Minibinder designs against an OmpH family outer membrane protein

The target is an OmpH family outer membrane protein from a Gammaproteobacteria bacterium.

Target sequence: MKRFTIFTLFLVSAGFAWSPSAAAQEIKIGFVNIVRVMEQAPQAEAAREALEQEFSGRDASLTTGRDSIIELERKLRTEAEIMSAEQREDLERDIASRKLDFNRDREELQEDFNIRRNEELSDLQRVVYEVIVEVAKSEDYDLMVTERVLYASERIDITDTILERLQDI

Starting binder sequence: MRRISPEDGMQLFRAEMNRIINEHQRPYVERESAKVRAAAGDSPDAGDPDYQAFDALRINIRFPRNLLRP

Modelled complex:
Amino acid sequence: MKRFTIFTLFLVSAGFAWSPSAAAQEIKIGFVNIVRVMEQAPQAEAAREALEQEFSGRDASLTTGRDSIIELERKLRTEAEIMSAEQREDLERDIASRKLDFNRDREELQEDFNIRRNEELSDLQRVVYEVIVEVAKSEDYDLMVTERVLYASERIDITDTILERLQDI
Amino acid sequence: MRRISPEDGMQLFRAEMNRIINEHQRPYVERESAKVRAAAGDSPDAGDPDYQAFDALRINIRFPRNLLRP
């Protein structure tokens, strides 16, 4: 007795793994709002406080000096008729001398403030840039942009992440 | 093709921050200077260039606080 076995042809299902290769080609872009960083970074607050503490005394001294000159000028305008020529000339000379000292001290304050402000700003720029780059590298960003954009969605805005990192150093 | 080096990136960032600060500083100094002149009115001291320079310096000292705070 011969038995014939019918072979059923099975379709070979090759397991095709669906590759998410499109995800591997995506570009990760971050946006940082520099105005918000400058407004809210603790290092920016520290810089403002340092400059205020450093210059408040010299600002007050110049204000007092100006007010004294103004009062002497008022005296010259309102009491000249009751002064001798010698008294008036002495007052005029005193006013001129005080104005010279005021302008010298103002120029020195301006120069010293500019130097210190630029130092604080330079340090702030360095710290913020380093944090931006550190976050960009650790979170695999391909591009970081900050200004001169027409639109940035909330999804790409990492300003809060930068501020949080700045608070932890 | 030239990539942005760390030195180039820092220089670009510094330039952008300086631009932003200067753009906010100019209108702030102008507004505060106008308030000081208005408060002085017709005072003989209102037109003195040396006092105007001092007022501008005082306003500039305060500007870092305003730019770095809302």

All structures and binding outcomes here are computed predictions, not laboratory measurements.

The first design makes the edit Asp48Glu and underperforms the starting binder in silico by a wide margin. Asp48, in a binder loop, only grazes the target's Lys99. The longer glutamate forms a salt bridge with that lysine but also lies near the like-charged Glu73, and the binder's Glu16 and Ile20 lose contacts elsewhere. Repulsion may play a part, or the loop may depend on aspartate's short side chain. The starting binder remains the parent sequence.

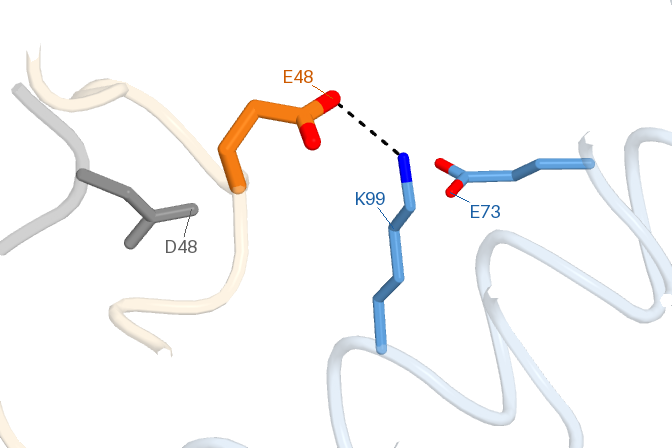
Asp48Glu beside the target's Glu73 and Lys99, with the old side chain in gray, the new one in orange and target residues in blue. Each close-up shows one of several predicted models, with close polar atoms joined by dashes; some don't hold up in repeat predictions, and the text doesn't count them.

With Arg58Thr, predicted affinity is about the same as for the parent sequence. Arg58, on the binder's second helix, forms a salt bridge with the target's Asp59 but sits near the positive Arg66. Threonine hydrogen bonds to Asp59 instead, and the binder's Phe54 and Ile61 also settle against that aspartate. Losing an attraction and a repulsion together may even out. The edit is not kept.

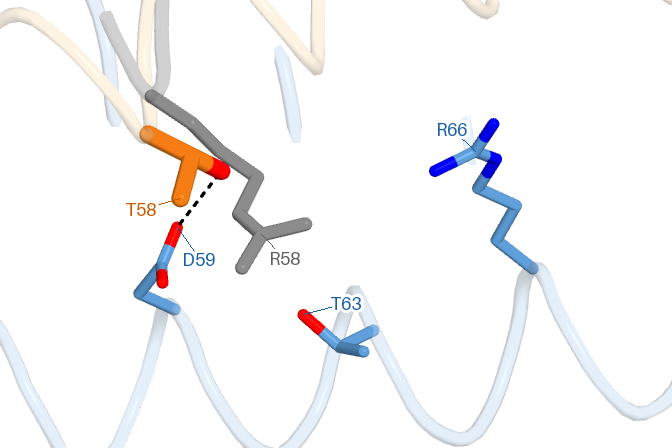
Arg58Thr with the target's Asp59, Thr63 and Arg66.

Phe13Gln is predicted to impair binding severely. From the binder's first helix, Phe13 rests against the target's Ile34, Gln125, Val128, Tyr129 and Ile132, a mostly hydrophobic patch well suited to an aromatic ring. With polar glutamine there, the complex cannot be modelled reliably, which suggests that the ring is an anchor. Phe13 stays.

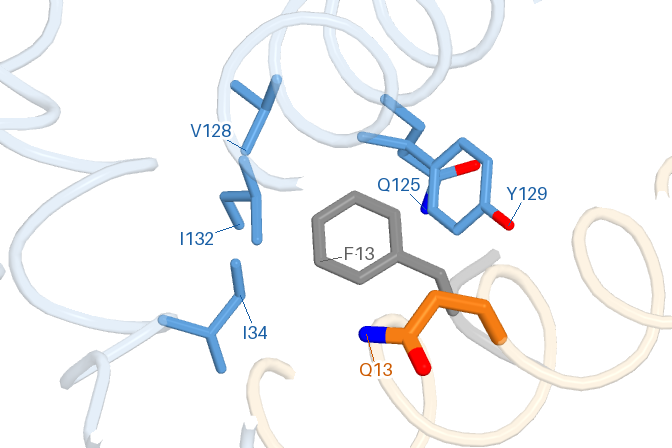
Phe13Gln with the target's Ile34, Gln125, Val128, Tyr129 and Ile132.

The Arg65Ala design performs much like the parent sequence in silico. Arg65, late in the second helix, lies against the target's Glu52 and forms a salt bridge with it. Alanine makes no lasting contact, while the binder's Ile61 picks up the target's Leu109. The salt bridge appears dispensable, perhaps because water competes for both charges. The parent sequence is retained.

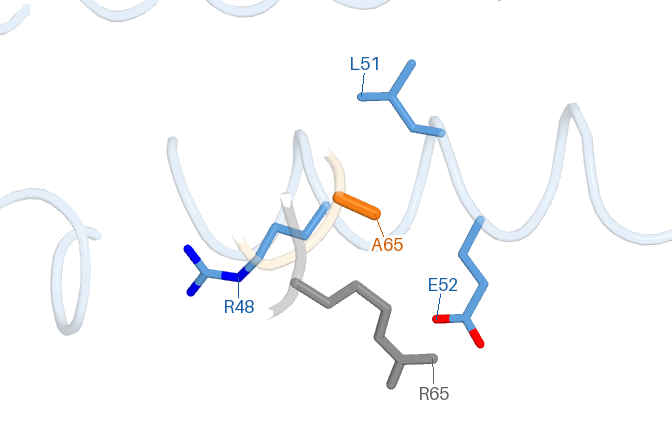
Arg65Ala with the target's Arg48, Leu51 and Glu52.

Leu68Asp leaves predicted affinity essentially unchanged. Leu68, in the binder's C-terminal tail, leans on the target's Met38, Ala44 and Arg48. Aspartate gives up that packing and makes a backbone hydrogen bond to the target's Glu39, whose negative charge is close to its own. Tolerance of so different a residue suggests that the leucine contributes little. The edit is set aside.

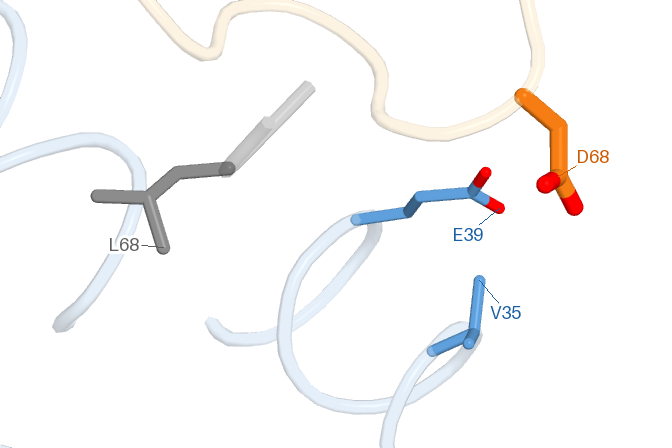
Leu68Asp with the target's Val35 and Glu39.

The design carrying Leu57Lys is predicted to bind far more weakly. Leu57 projects from the second helix onto the target's Leu109 and Gln110, and with lysine in its place no dependable binding arrangement emerges. A likely reason is the cost of pushing a charge into a site that suits a hydrocarbon side chain, on a target helix that already carries Arg106. Leucine is retained.

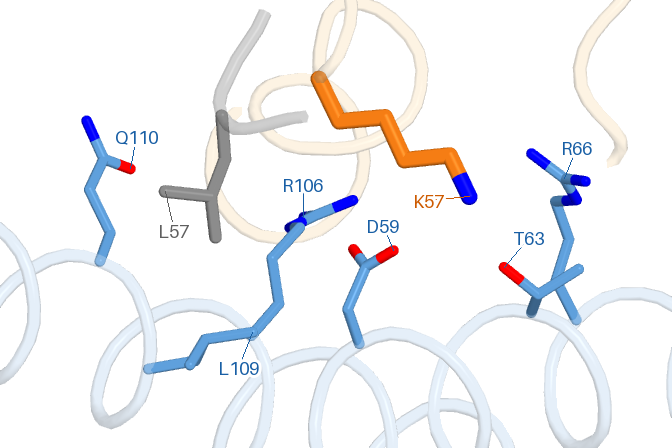
Leu57Lys with the target's Asp59, Thr63, Arg66, Arg106, Leu109 and Gln110.

Asp45Asn has no clear effect on predicted binding. Asp45, in the loop before the binder's second helix, touches the target's Ile70 and lies near the like-charged Glu73. Neutral asparagine removes that repulsion but only brushes either residue. Either the two effects cancel or neither matters much, and the parent sequence stands.

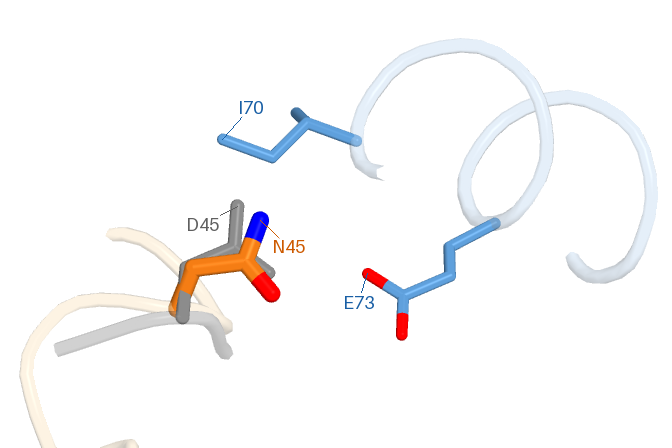
Asp45Asn with the target's Ile70 and Glu73.

Leu68Phe neither outperforms nor underperforms the parent sequence in silico. The ring keeps leucine's contact with the target's Met38 and trades Ala44 and Arg48 for Val35 and Glu39. Valine and methionine are reasonable partners for phenylalanine, but the tail seems only to exchange one modest resting place for another. The edit is not adopted.

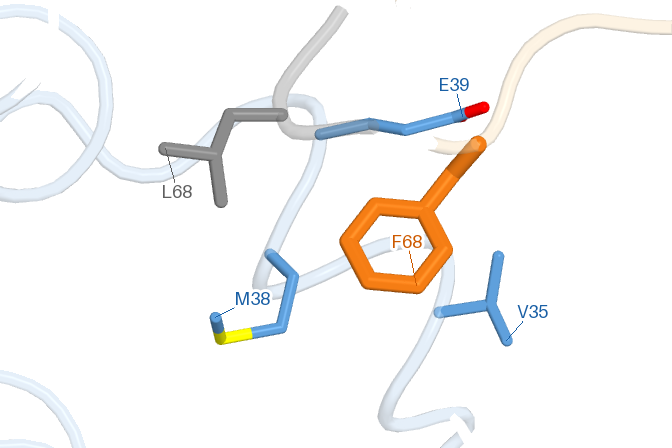
Leu68Phe with the target's Val35, Met38 and Glu39.

With Asp48Ile, predicted affinity decreases sharply. Where aspartate skims the target's Lys99, isoleucine presses against Phe102, and the binder shifts. Its Ile21 leaves the target's Leu121 and its Ala53 leaves Arg106, while its His24 reaches Val35. Since both a charged and a hydrophobic replacement fare badly, aspartate may be needed to shape the loop leading into the second helix. Asp48 stays.

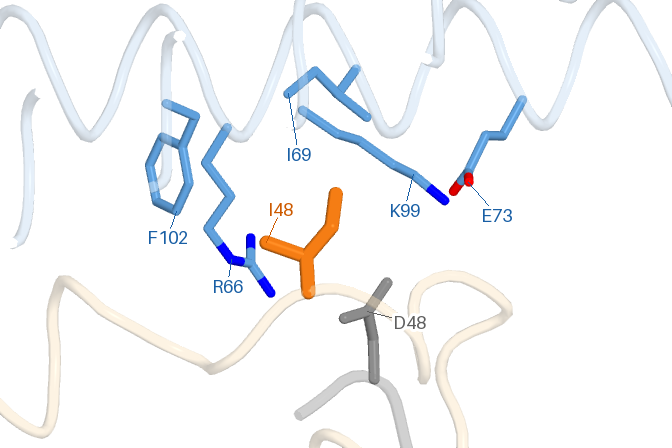
Asp48Ile with the target's Arg66, Ile69, Glu73, Lys99 and Phe102.

The Leu68Tyr design is predicted to bind about as tightly as the parent sequence. Tyrosine loses leucine's packing around the target's Met38 and makes only glancing contact with Glu39. With aspartate, phenylalanine and tyrosine all equivalent to leucine, this tail position probably carries little of the interface. The edit goes no further.

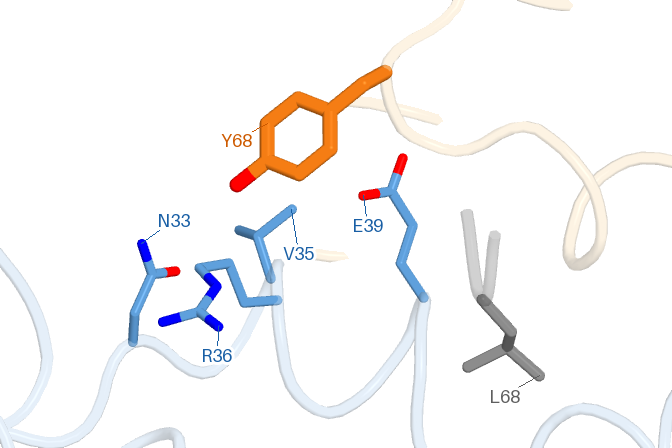
Leu68Tyr with the target's Asn33, Val35, Arg36 and Glu39.

Glu16Tyr also makes little difference to predicted affinity. Glu16, on the first helix, lies against the like-charged Glu147 in a target loop, whereas tyrosine avoids that pairing and rests on Thr146. The binder's Ile21 and His24 gain contact with the target's Val35, but its Ile20 loses Ile34 and its Ile21 loses Leu121. These exchanges may offset any electrostatic relief, and the parent sequence is unchanged.

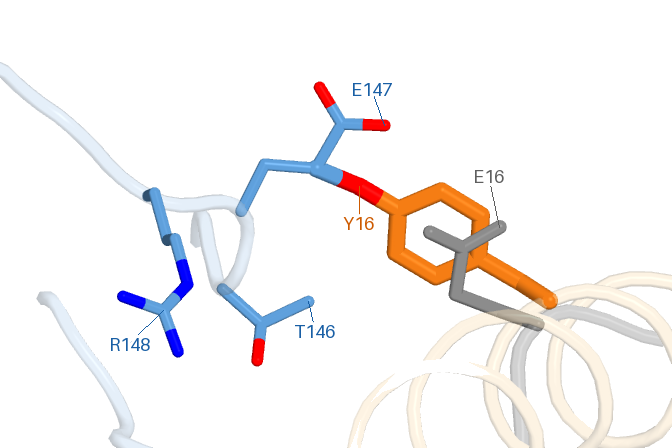
Glu16Tyr with the target's Thr146, Glu147 and Arg148.

Ala53Trp underperforms heavily in silico. Ala53, early in the second helix, sits against the target's Arg106. Tryptophan touches the same arginine, but the binder's Asp50 loses its hydrogen bond and packing with the target's Asn103, and its Glu16 comes away from Glu147. Although an indole can stack well on arginine, here it probably wedges apart helices that fit closely around a methyl group. Alanine is kept.

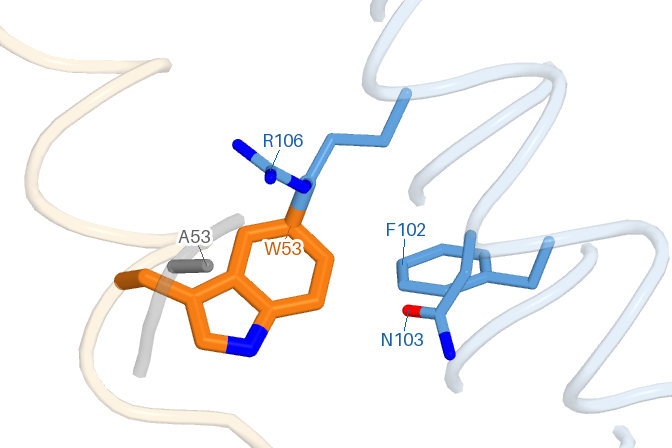
Ala53Trp with the target's Phe102, Asn103 and Arg106.

Predicted binding holds steady with Arg69Lys. Arg69, in the binder's tail, lies against the target's Arg48 despite their shared positive charge. Lysine has no persistent target contact, and the binder's neighbouring Leu68 gains one with the target's Val35. The arginine pairing seems to have little net value, and the edit is not carried forward.

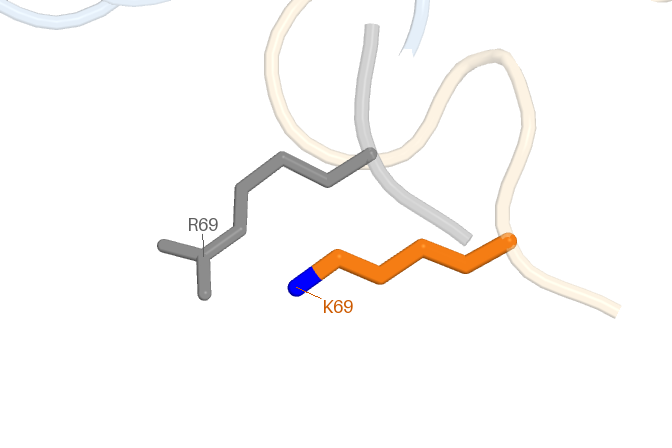
Close-up of Arg69Lys, with no target residue near enough to be drawn.

Asn60Ser outperforms the parent sequence in silico. On the second helix, asparagine and serine alike only graze the target's Phe113. Farther away, the binder's Met17 gains contact with the target's Leu124, and its Glu16 is no longer close to the charge of Glu147. The smaller side chain may let the binder settle better, but the local contacts do not explain the gain. This design becomes the parent sequence.

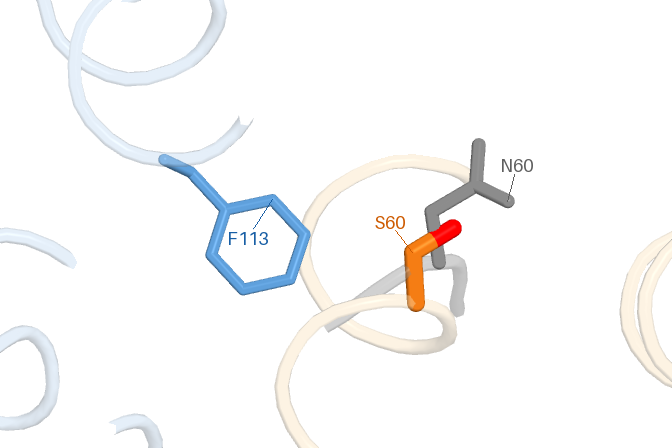
Asn60Ser with the target's Phe113.

On this new parent sequence, Asp50Tyr is predicted to impair binding greatly. Asp50, near the start of the second helix, hydrogen bonds to the target's Asn103. Tyrosine abandons that partner for Lys99 and Phe102, and the distant changes seen with Asn60Ser at the binder's Glu16 and Met17 are reversed. As with Ala53Trp, a large predicted loss accompanies the missing Asn103 bond, suggesting that it helps position the helix. Asp50 is retained.

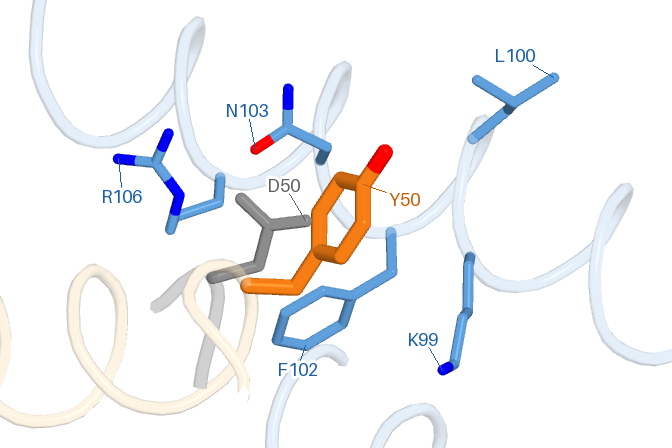
Asp50Tyr with the target's Lys99, Leu100, Phe102, Asn103 and Arg106.

The Phe54Thr design is predicted to bind more weakly. Phe54, on the second helix, spans the target's Leu62, Thr63, Arg66, Phe102 and Arg106, while threonine reaches only Leu62 and Phe102. The binder's Asp50 gains a salt bridge with Arg106, but this apparently cannot replace a broad ring lying among hydrophobic groups and arginine side chains. The parent sequence keeps Phe54.

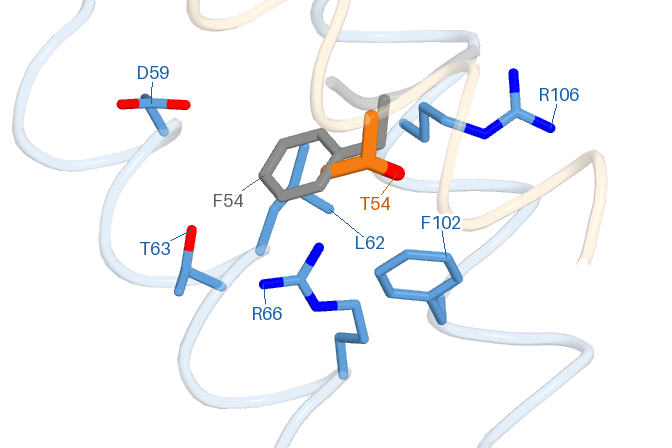
Phe54Thr with the target's Asp59, Leu62, Thr63, Arg66, Phe102 and Arg106.

Met10Glu performs on a par with the parent sequence in silico. Met10, on the first helix, lies along the target's Arg126 and Tyr129. Glutamate loses Arg126 but stays against Tyr129 and adds a backbone hydrogen bond with it, while the binder's Met17 loses the target's Leu124. This site is probably exposed enough to accept a charge. The edit is not taken up.

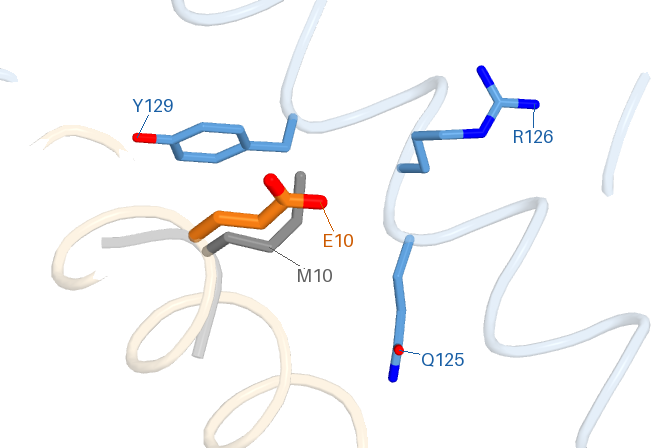
Met10Glu with the target's Gln125, Arg126 and Tyr129.

With Pro64Trp, predicted affinity increases. Pro64, late in the second helix, scarcely reaches the target's Arg48, whereas tryptophan lies against Phe113, Arg117 and Leu121. In the tail, the binder's Leu67 gains a backbone hydrogen bond with the target's Arg48 and its Arg69 a salt bridge with Glu45, though its Glu16 loses one with Arg148. The indole likely covers an underused, largely hydrophobic surface, and removing proline may also steady the helix. The edit is carried forward.

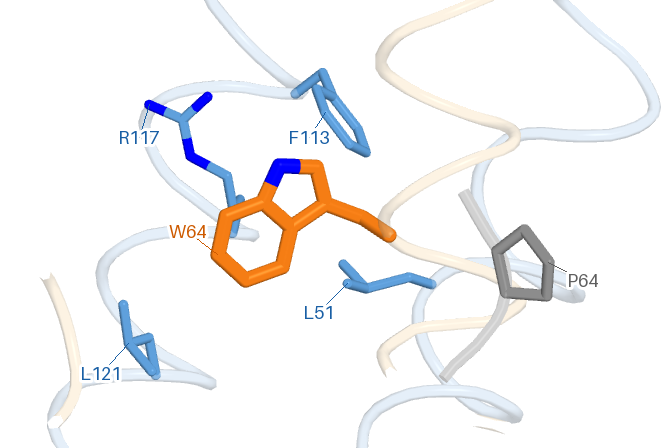
Pro64Trp with the target's Leu51, Phe113, Arg117 and Leu121.

The best design overall combines Asn60Ser and Pro64Trp. It has a confidently modelled interface and is predicted to bind far more tightly than the starting binder.

Final binder sequence: MRRISPEDGMQLFRAEMNRIINEHQRPYVERESAKVRAAAGDSPDAGDPDYQAFDALRISIRFWRNLLRP

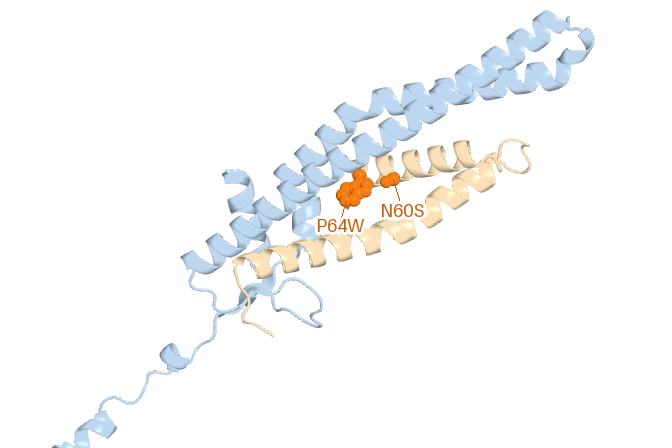
The whole final complex, with the target in pale blue, the binder in pale orange and the side chains that differ from the start as orange spheres.

Against this target, the predictions favor hydrophobic anchors on both binder helices. These are an aromatic ring at 13 for the target's Ile34, Val128, Tyr129 and Ile132, another at 54 between Leu62 and Phe102, leucine at 57 against Leu109, and tryptophan at 64 across Phe113, Arg117 and Leu121. The binder's Met17, Ile20 and Ile21 add modelled packing, and its Arg14 and Asn18 hydrogen bond to the target's Gln125, but no edit tests these positions.

Around the anchors, the predictions favor short side chains on the binder: aspartate at 48, aspartate at 50 to meet the target's Asn103, alanine at 53, and serine over asparagine at 60. Binder positions 10, 16, 45, 58, 65, 68 and 69 accept the replacements tried, and neither removing a like-charge pairing nor adding a salt bridge is enough by itself to raise predicted affinity. The changes to avoid are polar or charged residues at 13, 54 and 57, bulky rings at 50 and 53, and replacement of Asp48, even with the closely related glutamate.